Client: The target is the chromosome partitioning protein ParA from Rothia.

Target sequence: MKKLWAPGVFLSTGFLLAGCAGSTSSTQATPSLEAQQNISAAATVDTQATEKVDSMISTSDNVERAYQHLASECMVSKGYPDRKTYYMVETFPVRSLLSPQPLSVEYARNSGYPSPTPPSRYASLEGSINMTEQEGKAYYGDNGKGGCREEAELKLYGSETLAGTQEEVTKKLLPYIRVSVSDGAYSSLDDEWARCMAERGYTYSSSDIAYDAVRGTPTEQQTAIDDATCREKINFEEKTGQVLDAYMTTFLEKEQGLIEQVTTAKKTAEENARKILS

Starting minibinder sequence: MDKEIEEAMKFLEKEFPEFRDEEVEIIIDMVRELIELYEKMKKSGTWTPEQDRLLARQRRFVERLADPRDKKLYILVKKLFDLIEKDREERE

Consultant: All structures and outcomes here are computed predictions, untested by experiment.

Client: Where does the I75K mutant stand relative to the starting design?

Consultant: Behind it in predicted binding. Neither isoleucine nor lysine at this helix 4 position holds a contact with the target. The binder shifts, and its Met30 leaves target Arg178, so the new charge may act indirectly. The starting design remains the parent, the design that receives the next substitution.

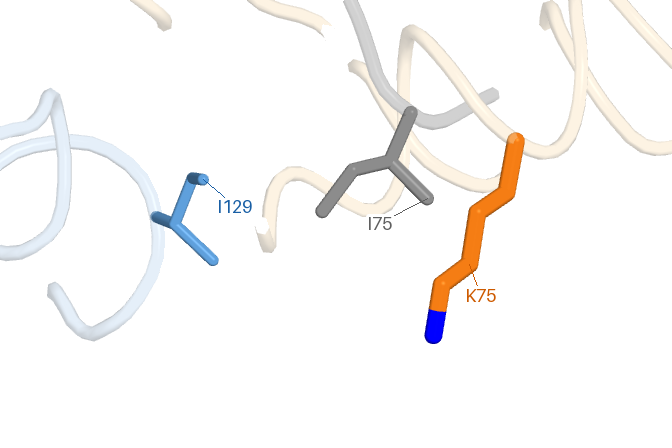
I75K near target Ile129, with the old side chain gray, the new one orange and the target blue. Dashes in these pictures mark polar contacts in a single prediction; the discussion ignores those that don't recur across predictions.

Client: Would R64H make the complex more or less stable?

Consultant: About equally stable, as modelled. In binder helix 3, Arg64 hydrogen-bonds to the target backbone at Leu98 and Pro116. Histidine bonds to it at Ser96, Leu97 and Pro116, which may be a fair exchange in this pose. The parent keeps arginine.

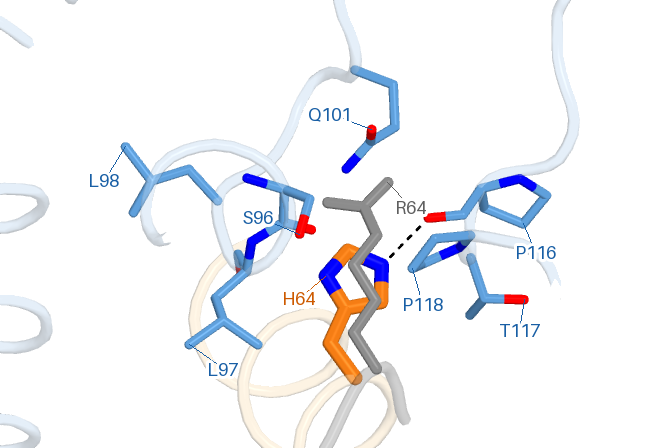
R64H with target Ser96, Leu97, Leu98 and Pro116.

Client: Is binding lower or higher after E18P+R57P?

Consultant: Predicted binding is lower, and the mutant cannot be placed reliably. Binder Glu18 only grazes the target, whereas Arg57 forms a salt bridge with target Asp190 and lies against Ser99 and Val181. Proline removes that charge and may distort helix 3, though the two substitutions cannot be judged separately.

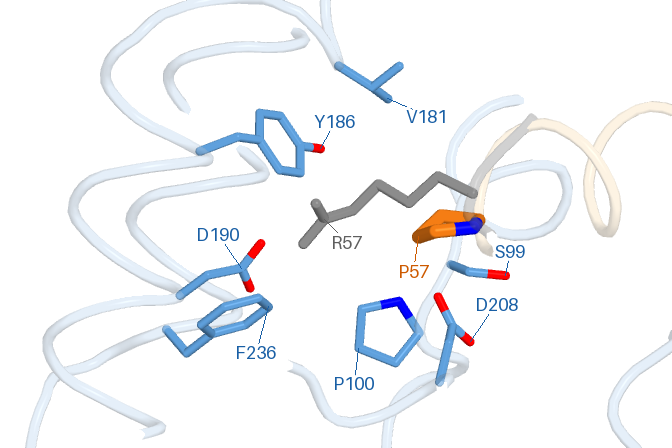
R57P laid onto the parent's pose, with target Ser99, Val181 and Asp190.

Client: Is binding lost with D67E+P68E?

Consultant: No, it's predicted to be preserved. Binder Glu67 rests against target Thr117 and Pro118, where aspartate had little contact. Binder Glu68 retains proline's contacts with target Glu90 and Phe92 and adds a hydrogen bond to the Phe92 backbone. These additions bring no clear advantage, and the parent stays.

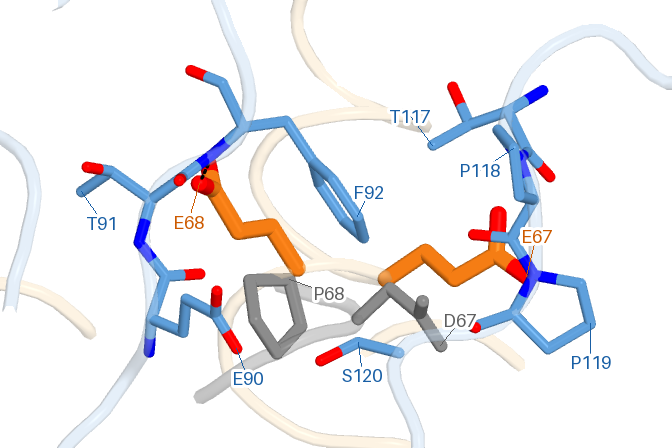
D67E+P68E with target Glu90, Phe92, Thr117 and Pro118.

Client: How does M30W compare with the parent?

Consultant: It comes out ahead in predicted binding. In binder helix 2, Met30 touches target Leu174 and Arg178; tryptophan keeps both and reaches Pro175. Its broad ring plausibly covers this largely nonpolar patch of helix more fully. The pose also adjusts, bringing binder Ala56 against target Asp208. This mutant becomes the parent.

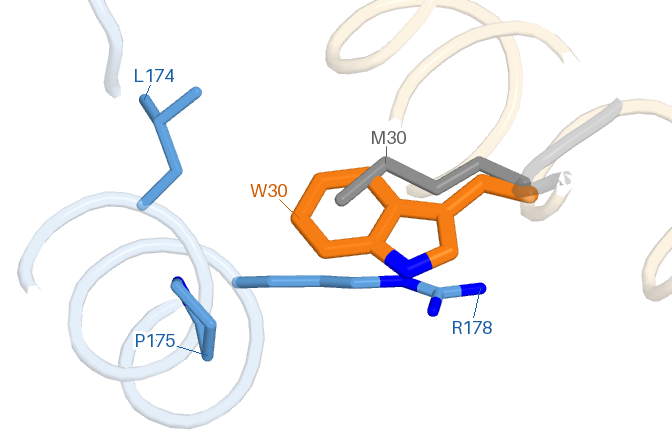
M30W with target Leu174, Pro175 and Arg178, the old binder laid onto the new pose.

Client: If R64H goes into this parent, is the complex more or less stable?

Consultant: Much less stable, by prediction. Here binder Arg64 hydrogen-bonds to the backbone of target Leu97 and Leu98. Histidine touches target Leu97 and Gln101 but replaces neither bond, and binder Arg53 loses its bond to target Ser205. The shorter side chain, tolerated earlier, apparently suits the Trp30 parent poorly.

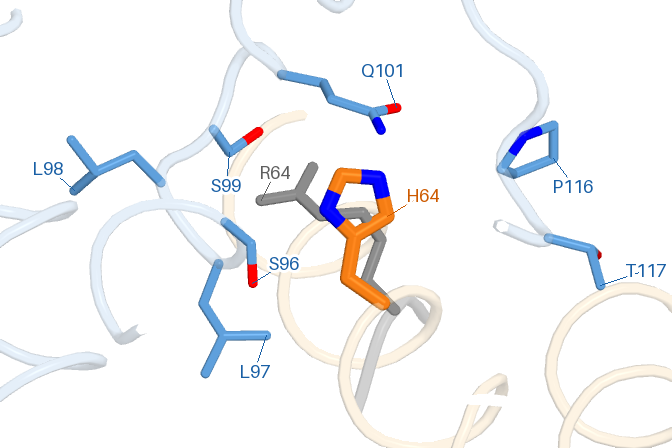
R64H with target Leu97, Leu98 and Gln101.

Client: Does I26M+R64H lower or raise binding?

Consultant: It lowers predicted binding. Binder residue 26 touches target Lys171 either way. His64 again lacks arginine's bonds to target Leu97 and Leu98, but finds the Pro116 backbone. That may explain why the loss is milder than with R64H alone, though methionine's own contacts offer no reason.

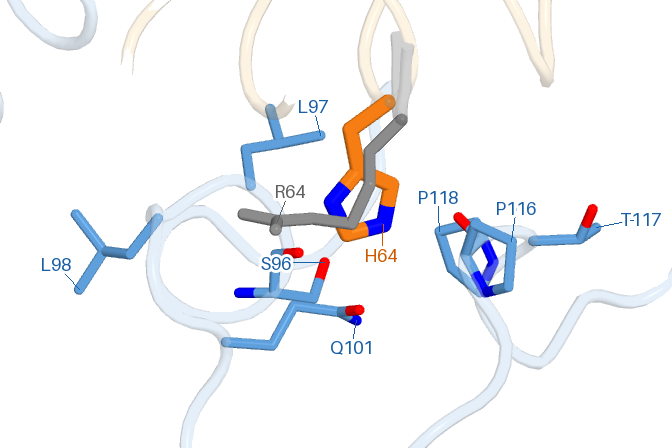
R64H in the double mutant, with target Leu97, Leu98, Gln101 and Pro116.

Client: Is binding lost with R57F?

Consultant: Yes, predicted binding falls steeply, and no dependable pose emerges. Binder Arg57 pairs with target Asp190, hydrogen-bonds to the Val181 backbone and lies against Ser99, Tyr186 and Asp208. Phenylalanine supplies bulk without charge or side-chain hydrogen bonds, suggesting that this site needs arginine's polar tip.

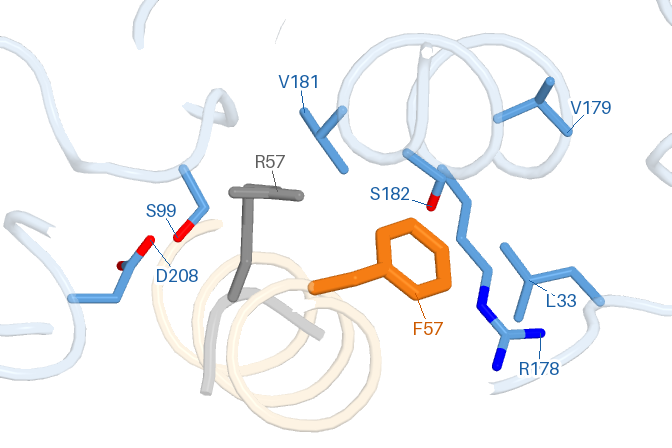
R57F laid onto the parent's pose, with target Ser99, Val181 and Asp208.

Client: Where does K40R+K78E stand against the parent?

Consultant: Far behind in predicted binding. Neither binder position contacts the target steadily, before or after, so direct contacts don't explain it. The pose moves, and binder Arg57 loses contact with target Asp208 and its backbone bond to Ser99. Either substitution could be acting indirectly.

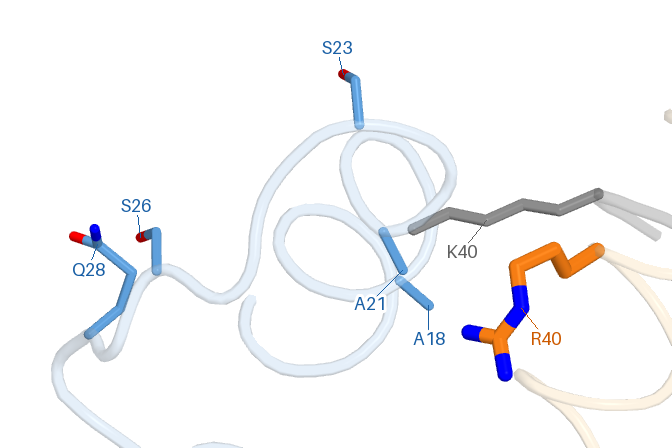
K40R with target Ala18, Ala21 and Ser23.

Client: Would the complex be more or less stable with E22D+A56Y?

Consultant: Less stable, as computed. Binder residue 22 only brushes the target in either form. Tyr56 keeps alanine's contact with target Asp208 and adds a hydrogen bond to Asp212, but neighbouring binder Arg57 comes away from target Ser99. The larger ring may cost more than it adds, although its effect isn't isolated.

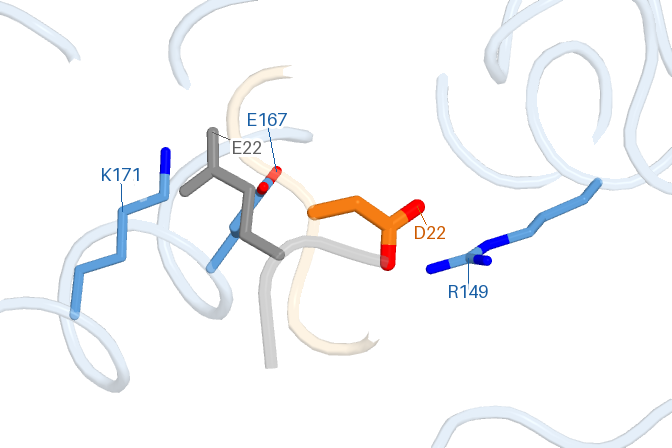
E22D with target Arg149, Glu167 and Lys171.

Client: Is binding lower or higher after F61E?

Consultant: Far lower in the prediction, with no trustworthy placement of the binder. Its Phe61 nestles against target Leu97, Ile177 and Arg178. Glutamate removes the ring and puts a charge beside two hydrophobic side chains, a penalty that the nearby arginine apparently cannot offset.

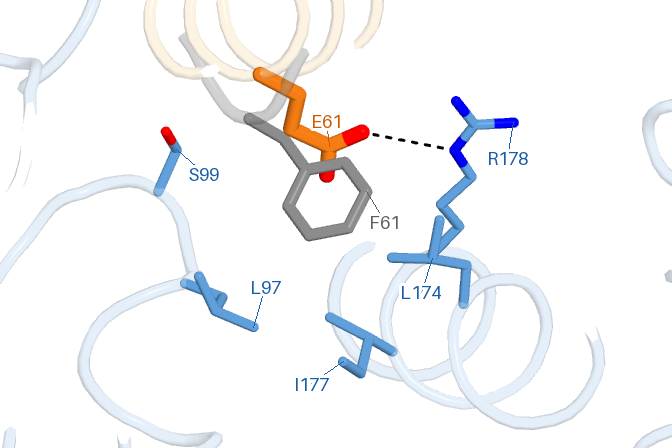
F61E with target Leu97, Ile177 and Arg178.

Client: Does P17E+R20K cost any binding?

Consultant: No, predicted binding holds. Both positions lie in a binder loop. Residue 17 has no lasting target contact either way, and Lys20 gives up arginine's contact with target Tyr140, which therefore seems dispensable. The parent still carries only M30W.

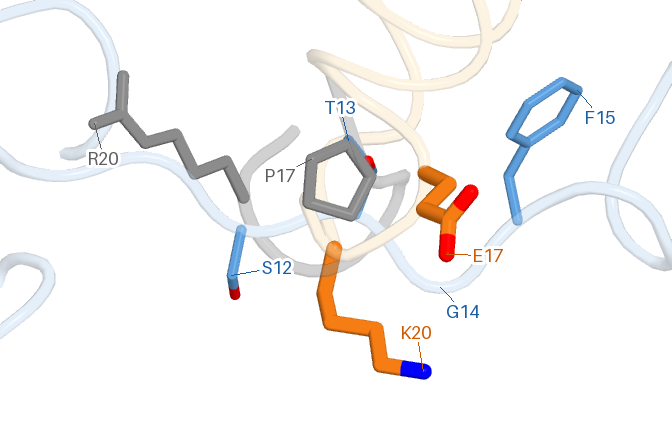
P17E+R20K with target Ser12 through Phe15, the old binder laid onto the new pose.

Client: Where does R60N+P68F stand relative to the parent?

Consultant: Ahead in predicted binding. In binder helix 3, Arg60 leans on target Asp208 and Tyr211; asparagine keeps the Tyr211 contact and hydrogen-bonds to Asp208 and Asp212. Binder Phe68 extends proline's contact with target Phe92 to Leu97, a natural match for an aromatic ring. Binder Glu63 also gains a salt bridge with target Arg215. Either substitution could be responsible, and both enter the parent.

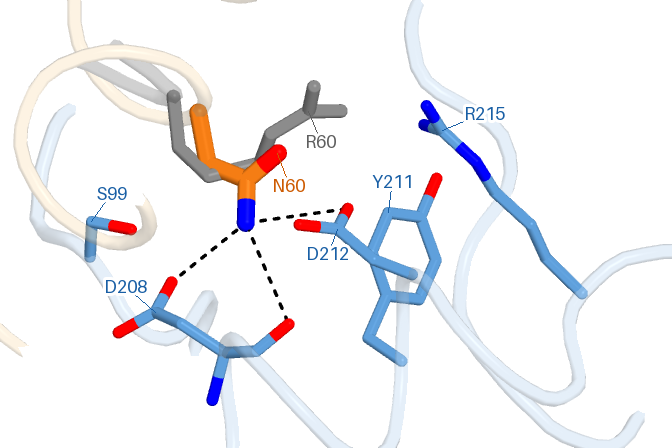
R60N with target Asp208, Tyr211, Asp212 and Arg215.

Client: Would E39R leave the complex more or less stable?

Consultant: About equally stable in the prediction. Neither side chain at this helix 2 position engages the target, which probably explains why reversing the charge matters little. It isn't carried forward.

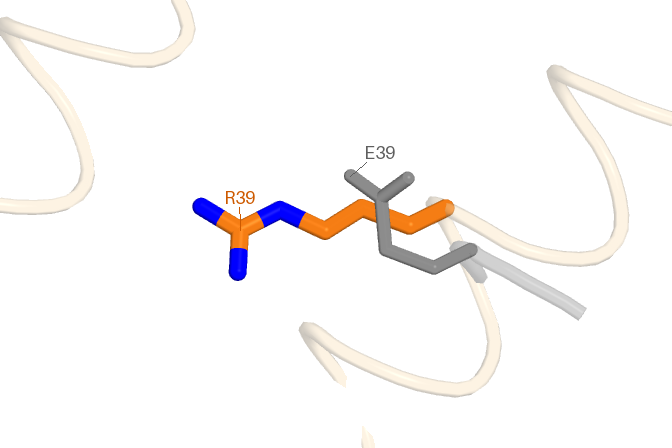
E39R, with no target residue near enough to draw.

Client: Is binding lower or higher with L37F?

Consultant: Neither; predicted binding is essentially the same. Phenylalanine reaches from binder helix 2 to target Leu33, whereas leucine has no regular partner on the target. This extra hydrophobic contact yields no evident benefit, so the parent keeps Leu37.

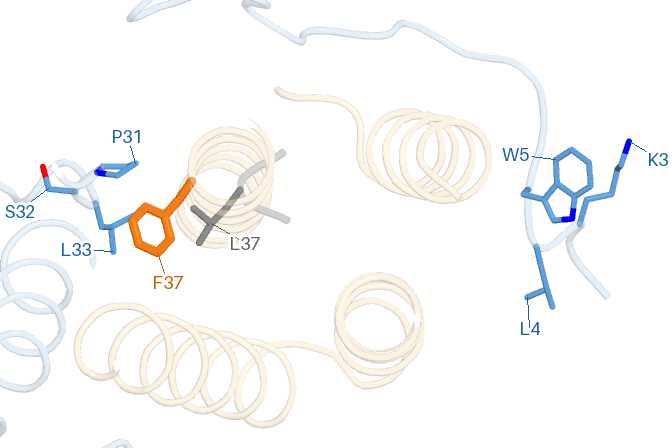
L37F with target Leu4, Trp5 and Leu33.

Client: Is binding lost with E85K?

Consultant: No, a gain is predicted. In binder helix 4, Glu85 has no persistent target contact, while lysine forms a salt bridge with target Asp212. That attraction seems to outweigh having the positive target Arg215 nearby. The substitution is kept.

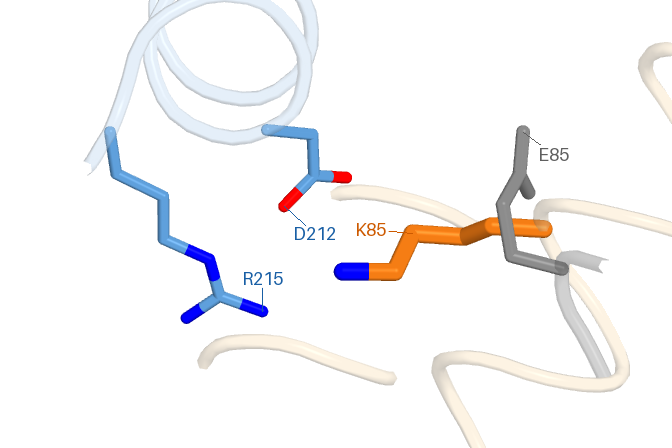
E85K with target Asp212 and Arg215.

Client: Which design is best overall?

Consultant: M30W+R60N+P68F+E85K, which has a confidently modelled interface and far better predicted binding than the start.

Its sequence: MDKEIEEAMKFLEKEFPEFRDEEVEIIIDWVRELIELYEKMKKSGTWTPEQDRLLARQRNFVERLADFRDKKLYILVKKLFDLIKKDREERE

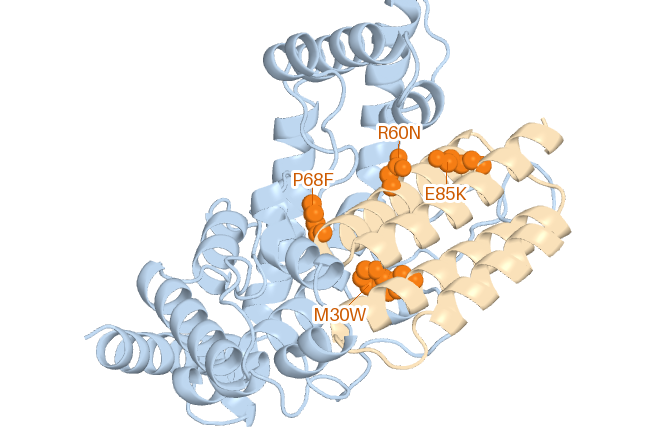
The final complex, with the target pale blue, the binder pale orange and the substituted side chains as orange spheres.

Client: What does this target want from a binder?

Consultant: The predictions favor an interface centred on binder helix 3. They favor arginine at 57 facing target Asp190, a hydrophobic ring at 61 against target Leu97 and Ile177, and arginine at 64 reaching the target backbone around Leu98. Binder Arg53 also pairs with target Asp190 and Asp191, though no mutant tests it.

Around that centre, they favor a broad aromatic side chain at binder position 30, over target Leu174, Pro175 and Arg178, and a positive charge at binder position 85, near target Asp212. The binder's hydrogen-bonding Asn60 and aromatic Phe68 are supported only as a pair.

In the binder, the predictions argue against losing arginine at 57, placing an acid at 61 or lysine at 75, and using histidine at 64 alongside Trp30. K40R+K78E and E22D+A56Y are also best avoided. Added contacts alone don't ensure better predicted binding, and positions that never hold the target can still disturb those that do.